# Fitting a nanobody to a charged helix on a TIGR03086 family protein

The site on this TIGR03086 family protein from Saccharopolyspora posed a problem of mixed chemistry. Hydrophobic side chains lay among acidic and basic ones on a helix and nearby loops, so a binder covering them also had to accommodate charges of both signs.

Target sequence: MRNADDVLFDHLRRTNEDFAALVGSVGPERWTAPTPCPDWDVRALVGHLVQANVIYRMLLRGGSSDQFLIVREQNALGDDPVGSFRSAAEECLAAFAEPGSLDRDVDYPFGPADGRKLLGLLIADTVVHTWDLARATGAPDELDPQLVDWVDDNFEQLYTGVAEGPLDPSTTRHFAAPAPGVPGETRQDRMLRLVGRTP

Starting nanobody: QVQLQESGGGLVQAGGSLRLSCAASGSISNIRMQGWYRQAPGKLRELVAAIAKRDETAYADSVKGRFTISRDNAKNTVYLQMNSLKAEDTAVYYCNALGISGGPEERYWGQGTQVTVSS

A model of the two together, with the target as the first chain:
């Protein structure tokens, strides 16, 4: 019998595998291609998720919001993007799995958070950016329906009170304000619209 | 609102040094991080160096060991000391500040200062 936390870890493992597979398939000429994130080409998008894993691991281990902000600016991906992502993701997942991590308050700069909140945010961020990468590289962009359903079902709970999130009316960075709804849209298209994408 | 004013750019020979200054004014109590970005023609703006409120720093790999960011809190001024300059350091350098006041983060940019490194 699995508890709610086991489901979260399963989701993170699955979306990390999906994202890593896409990174591994990026052709050399596509690293400078634009993505649905206006400020990021493919290289910047991948580097963002590598650093998100580094940063969340650091916060879980007692890091400060100042350390968060400075490390976020160090988007250095190196010559082995897949290896960098897999290593950062594995270390971050291990930090979440440490006893007490999910209940520990962390010094998150964009709102109150504990480890469970960070875990949920990381799952959602990785799911959405898997689509961004697929779109930027011309790969198939249908996401895992269980991950989509989870993000869509938990959207409001995850993002209420998060500055720079999709529910913040002033957000313009990684998750733009929601686009208008389209009759008959799929759950994936709805989730993407809620974070300002045009699927 | 935060206003940023850069100074210290100019023309310098390869191997030379420049020091850039960025004076901040206005609602500066909410600044959490300051830094320098640069943009060469036809390229995306890239981080050069950043300094957080409690003095942690970051540098682009291409400038490590040559550039040093520092801050004088009495003058509300951030400096970029640029040594051993190379032609590839030629760019417009922008001062940046990141403010967080309990809502969305706000980024403020200076107007930019040209640095040209000649052979």
């Amino acid at each position: 019998m699995r508890n709610a936390d086991d489901v979260l870890f399963d989701h993170l493992r699955r979306t990390n595998e999906d994202f890593a597979a896409l990174v591994g398939s990026v052709g050399p000429e596509r690293w400078t291609a634009p993505t649905p994130c206006p400020d990021w080409d493919v290289r910047a998008l991948v580097g963002h998720l590598v650093q998100a894993n580094v940063i969340y691991r650091m916060l879980l281990r007692g890091g400060s919001s100042d350390q968060f902000l400075i490390v976020r600016e160090q988007n250095a991906l190196g010559d082995d993007p897949v290896g960098s992502f897999r290593s950062a993701a594995e270390e971050c997942l291990a930090a979440f799995a440490e006893p007490g991590s999910l209940d520990r308050d962390v010094d998150y700069p964009f709102g109150p958070a504990d480890g469970r909140k960070l875990l949920g945010l990381l799952i959602a961020d990785t799911v959405v950016h898997t689509w961004d990468l697929a779109r930027a590289t011309g790969a198939p962009d249908e996401l895992d329906p269980q991950l989509v359903d989870w993000v869509d079902d938990n959207f409001e709970q995850l993002y209420t009170g998060v500055a720079e999130g999709p529910l913040d009316p002033s957000t313009t960075r990684h998750f733009a304000a929601p686009a208008p709804g389209v009759p008959g849209e799929t759950r994936q298209d709805r989730m993407l619209r809620l974070v300002g994408r045009t699927p | 609102q935060v206003q940023l004013q850069e100074s210290g750019g100019g023309l310098v020979q390869a191997g030379g040094s420049l020091r850039l200054s960025c004076a901040a004014s206005g609602s500066i109590s909410n600044i959490r991080m300051q830094g320098w970005y640069r943009q060469a023609p036809g390229k995306l703006r890239e981080l050069v160096a950043a300094i957080a409120k409690r003095d942690e720093t970051a540098y682009a790999d291409s400038v490590k060991g040559r550039f040093t960011i520092s801050r004088d809190n009495a003058k509300n001024t951030v400096y970029l000391q640029m040594n051993s300059l190379k032609a590839e350091d030629t760019a417009v350098y922008y001062c940046n500040a990141l403010g967080i006041s309990g809502g969305p983060e706000e980024r403020y940019w200076g107007q930019g200062t040209q640095v040209t490194v000649s052979s």

All structures and outcomes here were predicted by a model, and none was tested experimentally. Numbering runs sequentially along each chain rather than following an antibody scheme.

Initially, the binder's Met33, in the CDR1 loop, lay against target Leu69, Ile70 and Glu73. CDR2 covered target Asp66, Gln67, Ile70 and Gln74, while CDR3 reached from target Leu69, Arg72 and Glu73 to the neighbouring loops. The binder's framework residues Tyr37 and Leu47 also met target Glu73. Each variant was built from, and compared with, the working design, meaning the best design up to that point.

## CDR contacts along the target helix

A50S+R107G was predicted to impair binding severely. Binder Ala50 had only grazed target Ile70, whereas Arg107 had formed a salt bridge with target Glu73, despite lying near target Arg72 and Arg173. The variant could not be placed reliably on the target. Losing the bridge may have mattered, but neither change was tested alone.

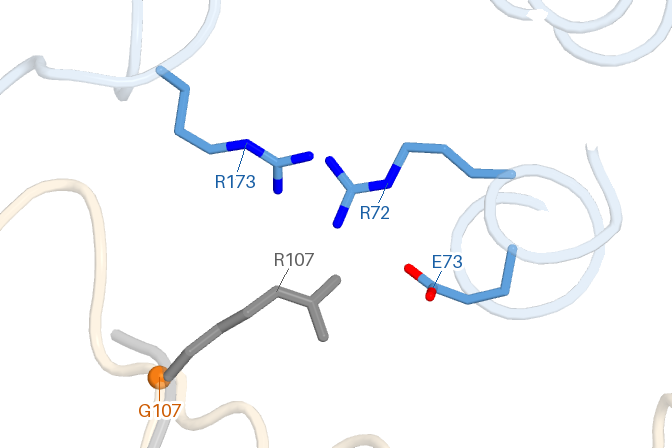
R107G near target Arg72, Glu73 and Arg173, with the variant overlaid on the earlier pose (old side chain gray, new orange, target blue). Dashes in these pictures mark polar contacts in a single prediction; the discussion ignores those that don't recur across predictions.

R32F+E56D left predicted binding about the same and was not adopted. Binder Phe32 gave up arginine's hydrogen bond to target Ser65 and salt bridge to Asp66, and binder Asp56 sat near that same acid. A new salt bridge between binder Arg54 and target Asp107 may have offset these costs.

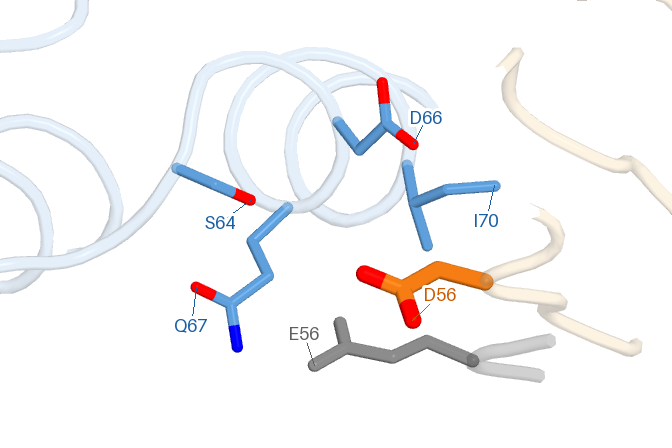
E56D beside target Ser64, Asp66, Gln67 and Ile70.

For L98H+I100L, the predicted effect was negative. Binder Leu100 still met target Leu69, but His98 lay against target Glu73 instead, suggesting poorer hydrophobic cover. In CDR2, Ala52 lost its contact with target Ile70, and Arg54 its backbone hydrogen bond to target Asp66.

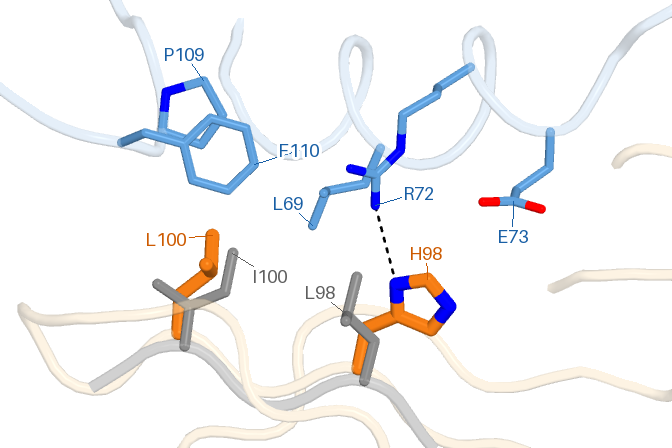
L98H+I100L among target Leu69, Arg72, Glu73, Pro109 and Phe110.

I51L+I100Y was predicted to impair binding. Binder residue 51 still only brushed target Ile70, and Tyr100 rested on target Leu69 as isoleucine had, so the contacts did not explain the decline.

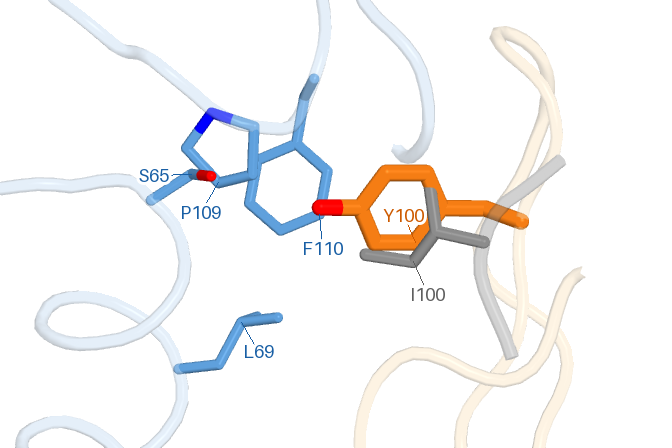
I100Y near target Ser65, Leu69, Pro109 and Phe110.

## CDR1, CDR2 and the charged borders

R54S had a positive predicted effect and entered the working design. Binder Ser54 kept the packing and backbone hydrogen bond with target Asp66 but gave up the salt bridge. Exposed ion pairs often contribute little, and a short side chain may have been less costly to immobilize than a long, flexible one.

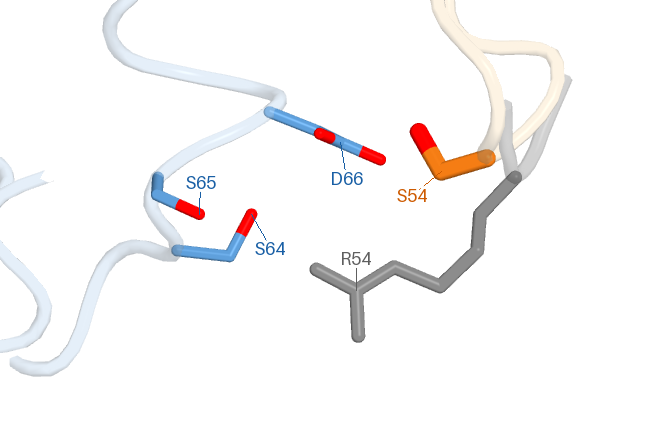
R54S beside target Ser64, Ser65 and Asp66.

With M33L, the predicted effect was neutral, and methionine stayed. Leucine touched the same target residues, Leu69, Ile70 and Glu73, suggesting that either of these similarly sized hydrophobic side chains could serve.

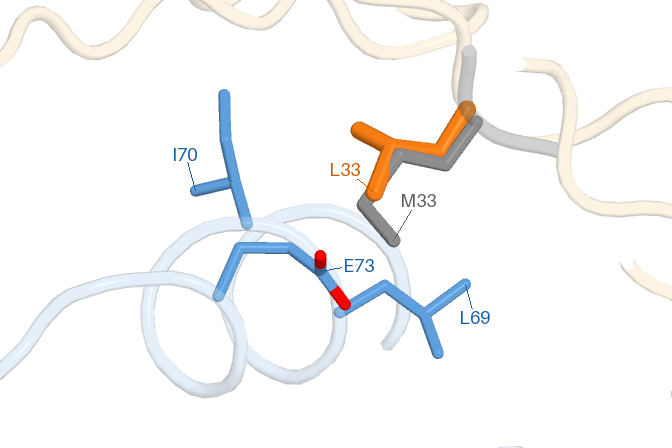
M33L facing target Leu69, Ile70 and Glu73.

R32T+P104K was predicted to impair binding. The shorter binder Thr32 lost the bonds to target Ser65 and Asp66 and scarcely reached Leu69. Binder Lys104 exchanged proline's contact with target Glu164 for a hydrogen bond to Ser170. Either change could have been responsible.

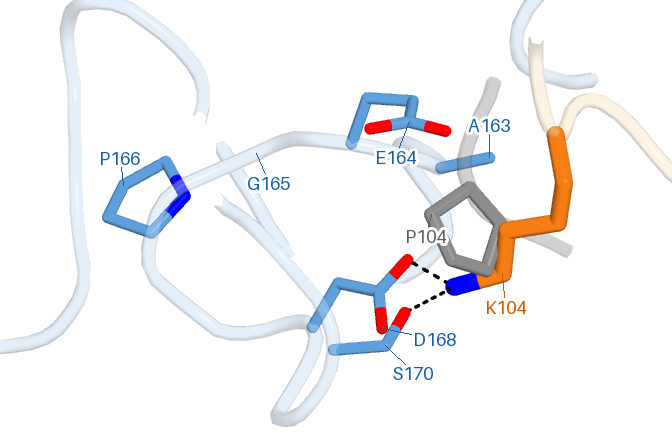
P104K near target Ala163, Glu164, Asp168 and Ser170.

The predicted effect of R32K+E105H was strongly negative, and no dependable binding arrangement emerged. In the working design, binder Glu105 had paired with target Arg72 and rested against Phe110. Lysine preserved the charge at binder position 32, whereas histidine removed it at 105, a plausible but unisolated cause.

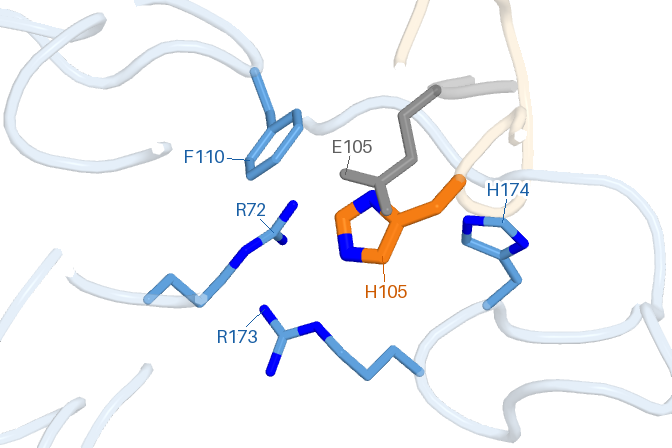
E105H near target Arg72, Phe110, Arg173 and His174, with the variant overlaid on the earlier pose.

E56D+A58P was predicted to impair binding greatly. Both new residues touched target Ile70, but binder position 56 lost target Gln67 and position 58 lost target Gln74. Proline, which lacks a backbone NH, may also have disturbed the binder's strand.

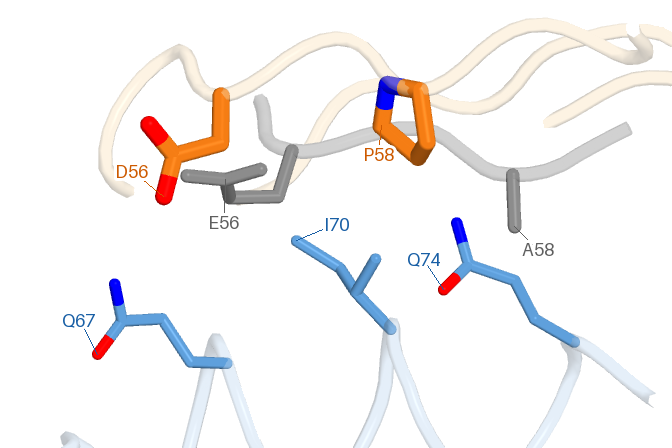
E56D+A58P alongside target Gln67, Ile70 and Gln74.

## CDR3 at target Leu69 and Arg72

E105D had a large negative predicted effect. Binder Asp105 lost both the salt bridge to target Arg72 and the contact with Phe110, lying instead against the like-charged target Glu164. Aspartate is just one methylene shorter than glutamate, so this position appeared to need reach as well as charge.

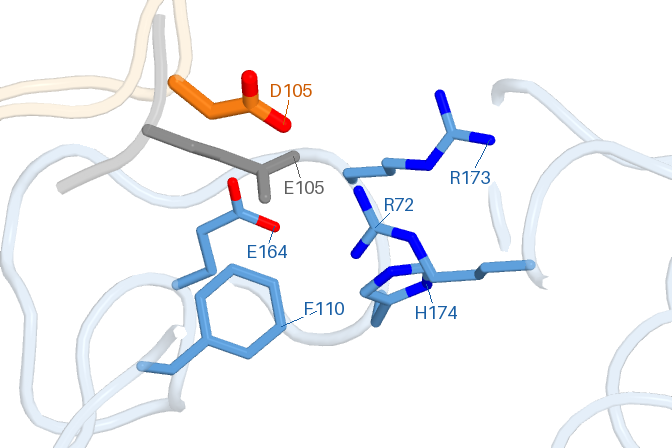
E105D among target Arg72, Phe110, Glu164, Arg173 and His174.

L98N was predicted to impair binding. The polar Asn98 left target Leu69 and only skimmed Arg72, and binder Arg32 also lost its hold on target Leu69. An amide was probably a poor partner for this hydrophobic spot.

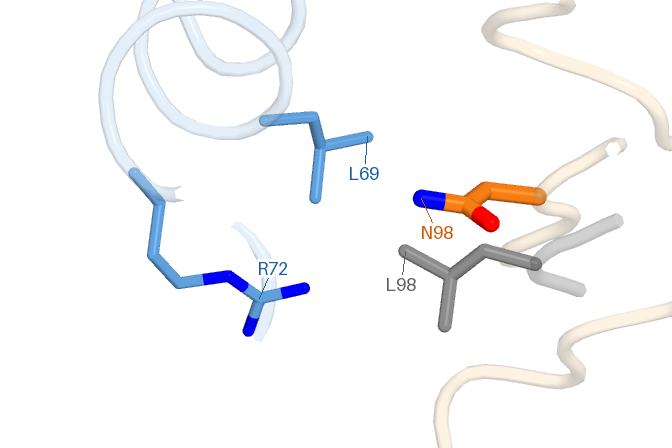
L98N beside target Leu69 and Arg72.

For I51V+L98F, the predicted effect was sharply negative. Binder Val51 remained marginal to target Ile70 and Phe98 still met target Leu69, but binder Glu105 lost contact with target Phe110. The larger ring may have displaced neighbouring parts of CDR3, although a contribution from valine could not be excluded.

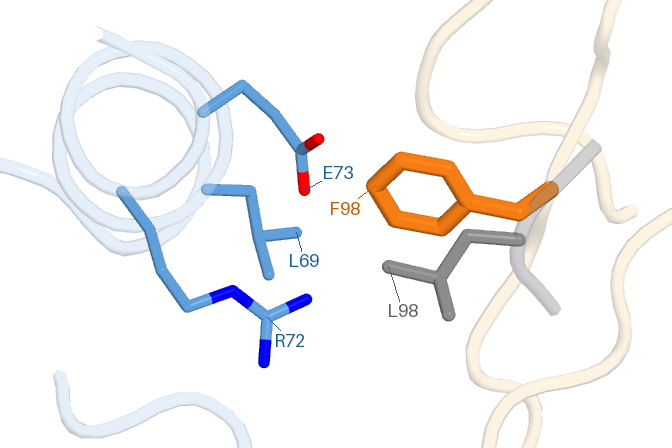
L98F near target Leu69, Arg72 and Glu73.

## The CDR2 flank and the CDR3 loop

I51Q+E56W was predicted to impair binding substantially. Binder Trp56 spanned target Gln67 and Ile70, while binder Gln51 had no stable contact. Elsewhere, binder Ala50 settled against target Ile70 and binder Glu105 gained a salt bridge to target Arg173. However, binder Ser54 lost its grip on target Asp66, and binder Met33 left target Glu73. These losses, or a polar residue at the usually inward-facing position 51, may have outweighed the gains.

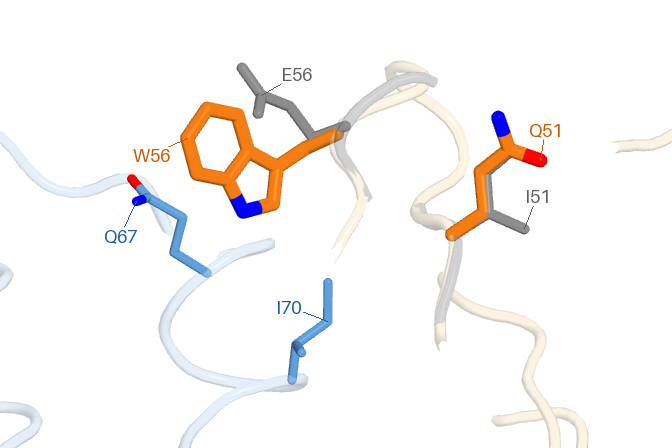
I51Q+E56W near target Gln67 and Ile70, with the old binder overlaid on the new pose.

A58Y gave a negative predicted effect. Tyrosine met target Ile70 and Gln74 just as alanine had. The contacts offered no explanation, though the space may have suited a small side chain better.

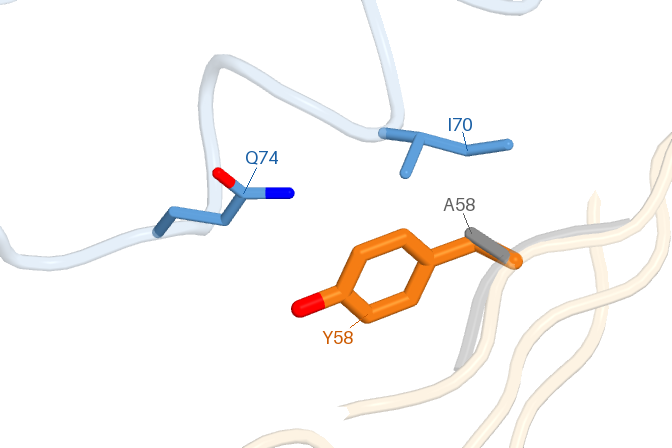
A58Y beside target Ile70 and Gln74, with the old binder overlaid on the new pose.

L98F+E105Y was predicted to impair binding severely. The binder shifted, its Phe98 touching target Leu69, Phe110 and Glu164, its Tyr105 meeting target Phe110 and Ala163, and its Leu44 reaching target Trp40. This packing apparently could not replace the lost salt bridge to target Arg72 and the lost contact between binder Ile100 and target Leu69.

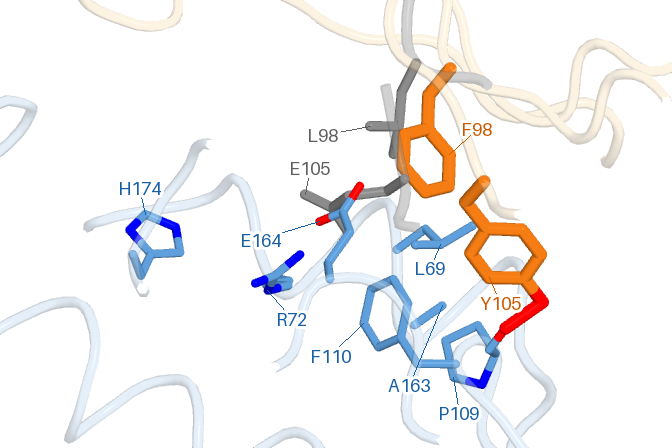
L98F+E105Y among target Leu69, Arg72, Phe110, Ala163 and Glu164.

With I51W, the predicted effect was negative. Tryptophan, like isoleucine, hardly reached target Ile70, so the cause may have lain in the nanobody's internal packing.

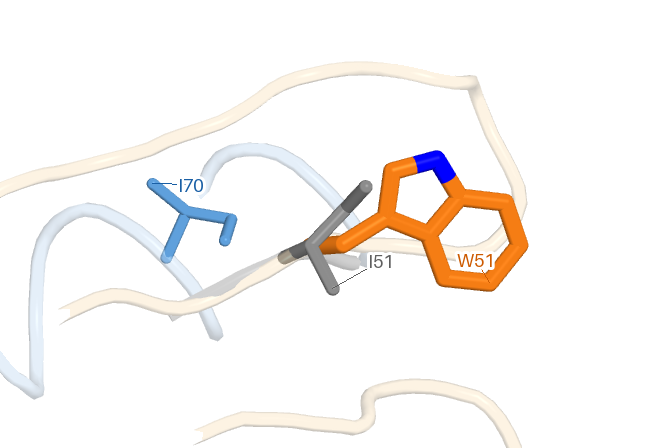
I51W near target Ile70.

E56L+E106S was predicted to improve binding, and both changes joined R54S in the working design. Binder Leu56 kept the contact with target Gln67 and added one with Asp66, while binder residue 106 made no lasting contact before or after. Added packing, or the removal of negative charge facing an acid-rich site, could have helped, but the two changes were not separated.

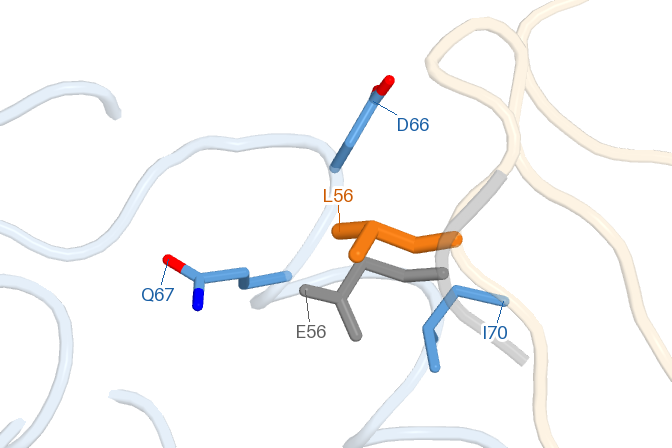
E56L beside target Asp66, Gln67 and Ile70.

P104I made no appreciable difference to predicted binding and was not kept. Binder Pro104 had rested against target Glu164, whereas isoleucine only brushed Glu164 and Gly165, suggesting that this contact contributed little.

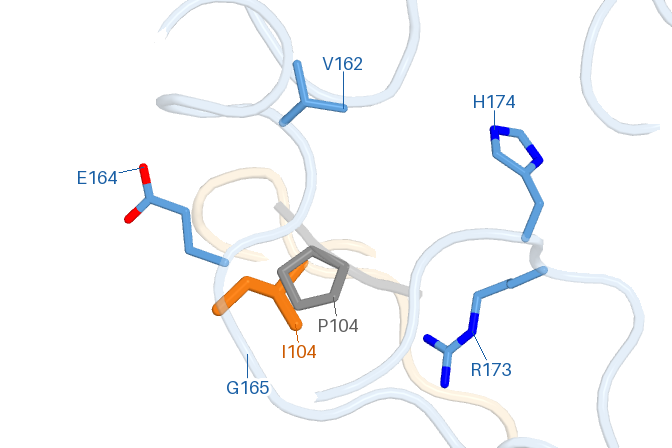
P104I near target Val162, Glu164, Gly165, Arg173 and His174.

## The interface as a whole

The best design carried R54S+E56L+E106S. It was predicted to bind far better than the starting nanobody, and its interface was modelled with confidence.

Final sequence: QVQLQESGGGLVQAGGSLRLSCAASGSISNIRMQGWYRQAPGKLRELVAAIAKSDLTAYADSVKGRFTISRDNAKNTVYLQMNSLKAEDTAVYYCNALGISGGPESRYWGQGTQVTVSS

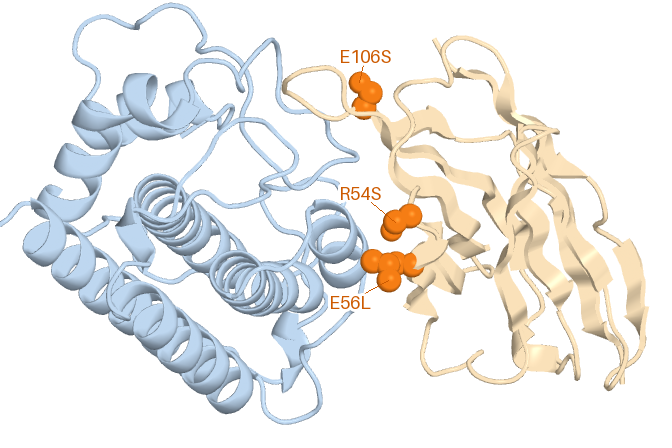
The final complex, with the target pale blue, the binder pale orange and side chains that differ from the start as orange spheres.

The predictions favored moderately sized hydrophobic side chains over target Leu69 and Ile70: methionine or leucine at binder position 33, with Leu98 and Ile100, flanked by the small Ala52 and Ala58. The clearest polar preference was for binder Glu105, long enough to pair with target Arg72 while lying against Phe110. Target Glu73 was held by binder Tyr37, Leu47 and Arg107, although none of these was tested individually.

Near target Asp66, the favored design used uncharged CDR2 residues, a short polar Ser54 and an aliphatic Leu56, the latter accompanied by Ser106 in CDR3. Binder Arg32 supplied the salt bridge there, though one paired change removed it without a net cost.

The predictions argued against shortening or replacing the acid at binder position 105, placing polar or aromatic residues at 98, and putting tyrosine or proline at 58. Every variant that replaced binder Ile51 also fared worse, despite that residue's minimal contact with the target. Several of these cautions rested on paired changes, but overall, fit and charge placement appeared to matter more than extra contacts from large aromatic side chains.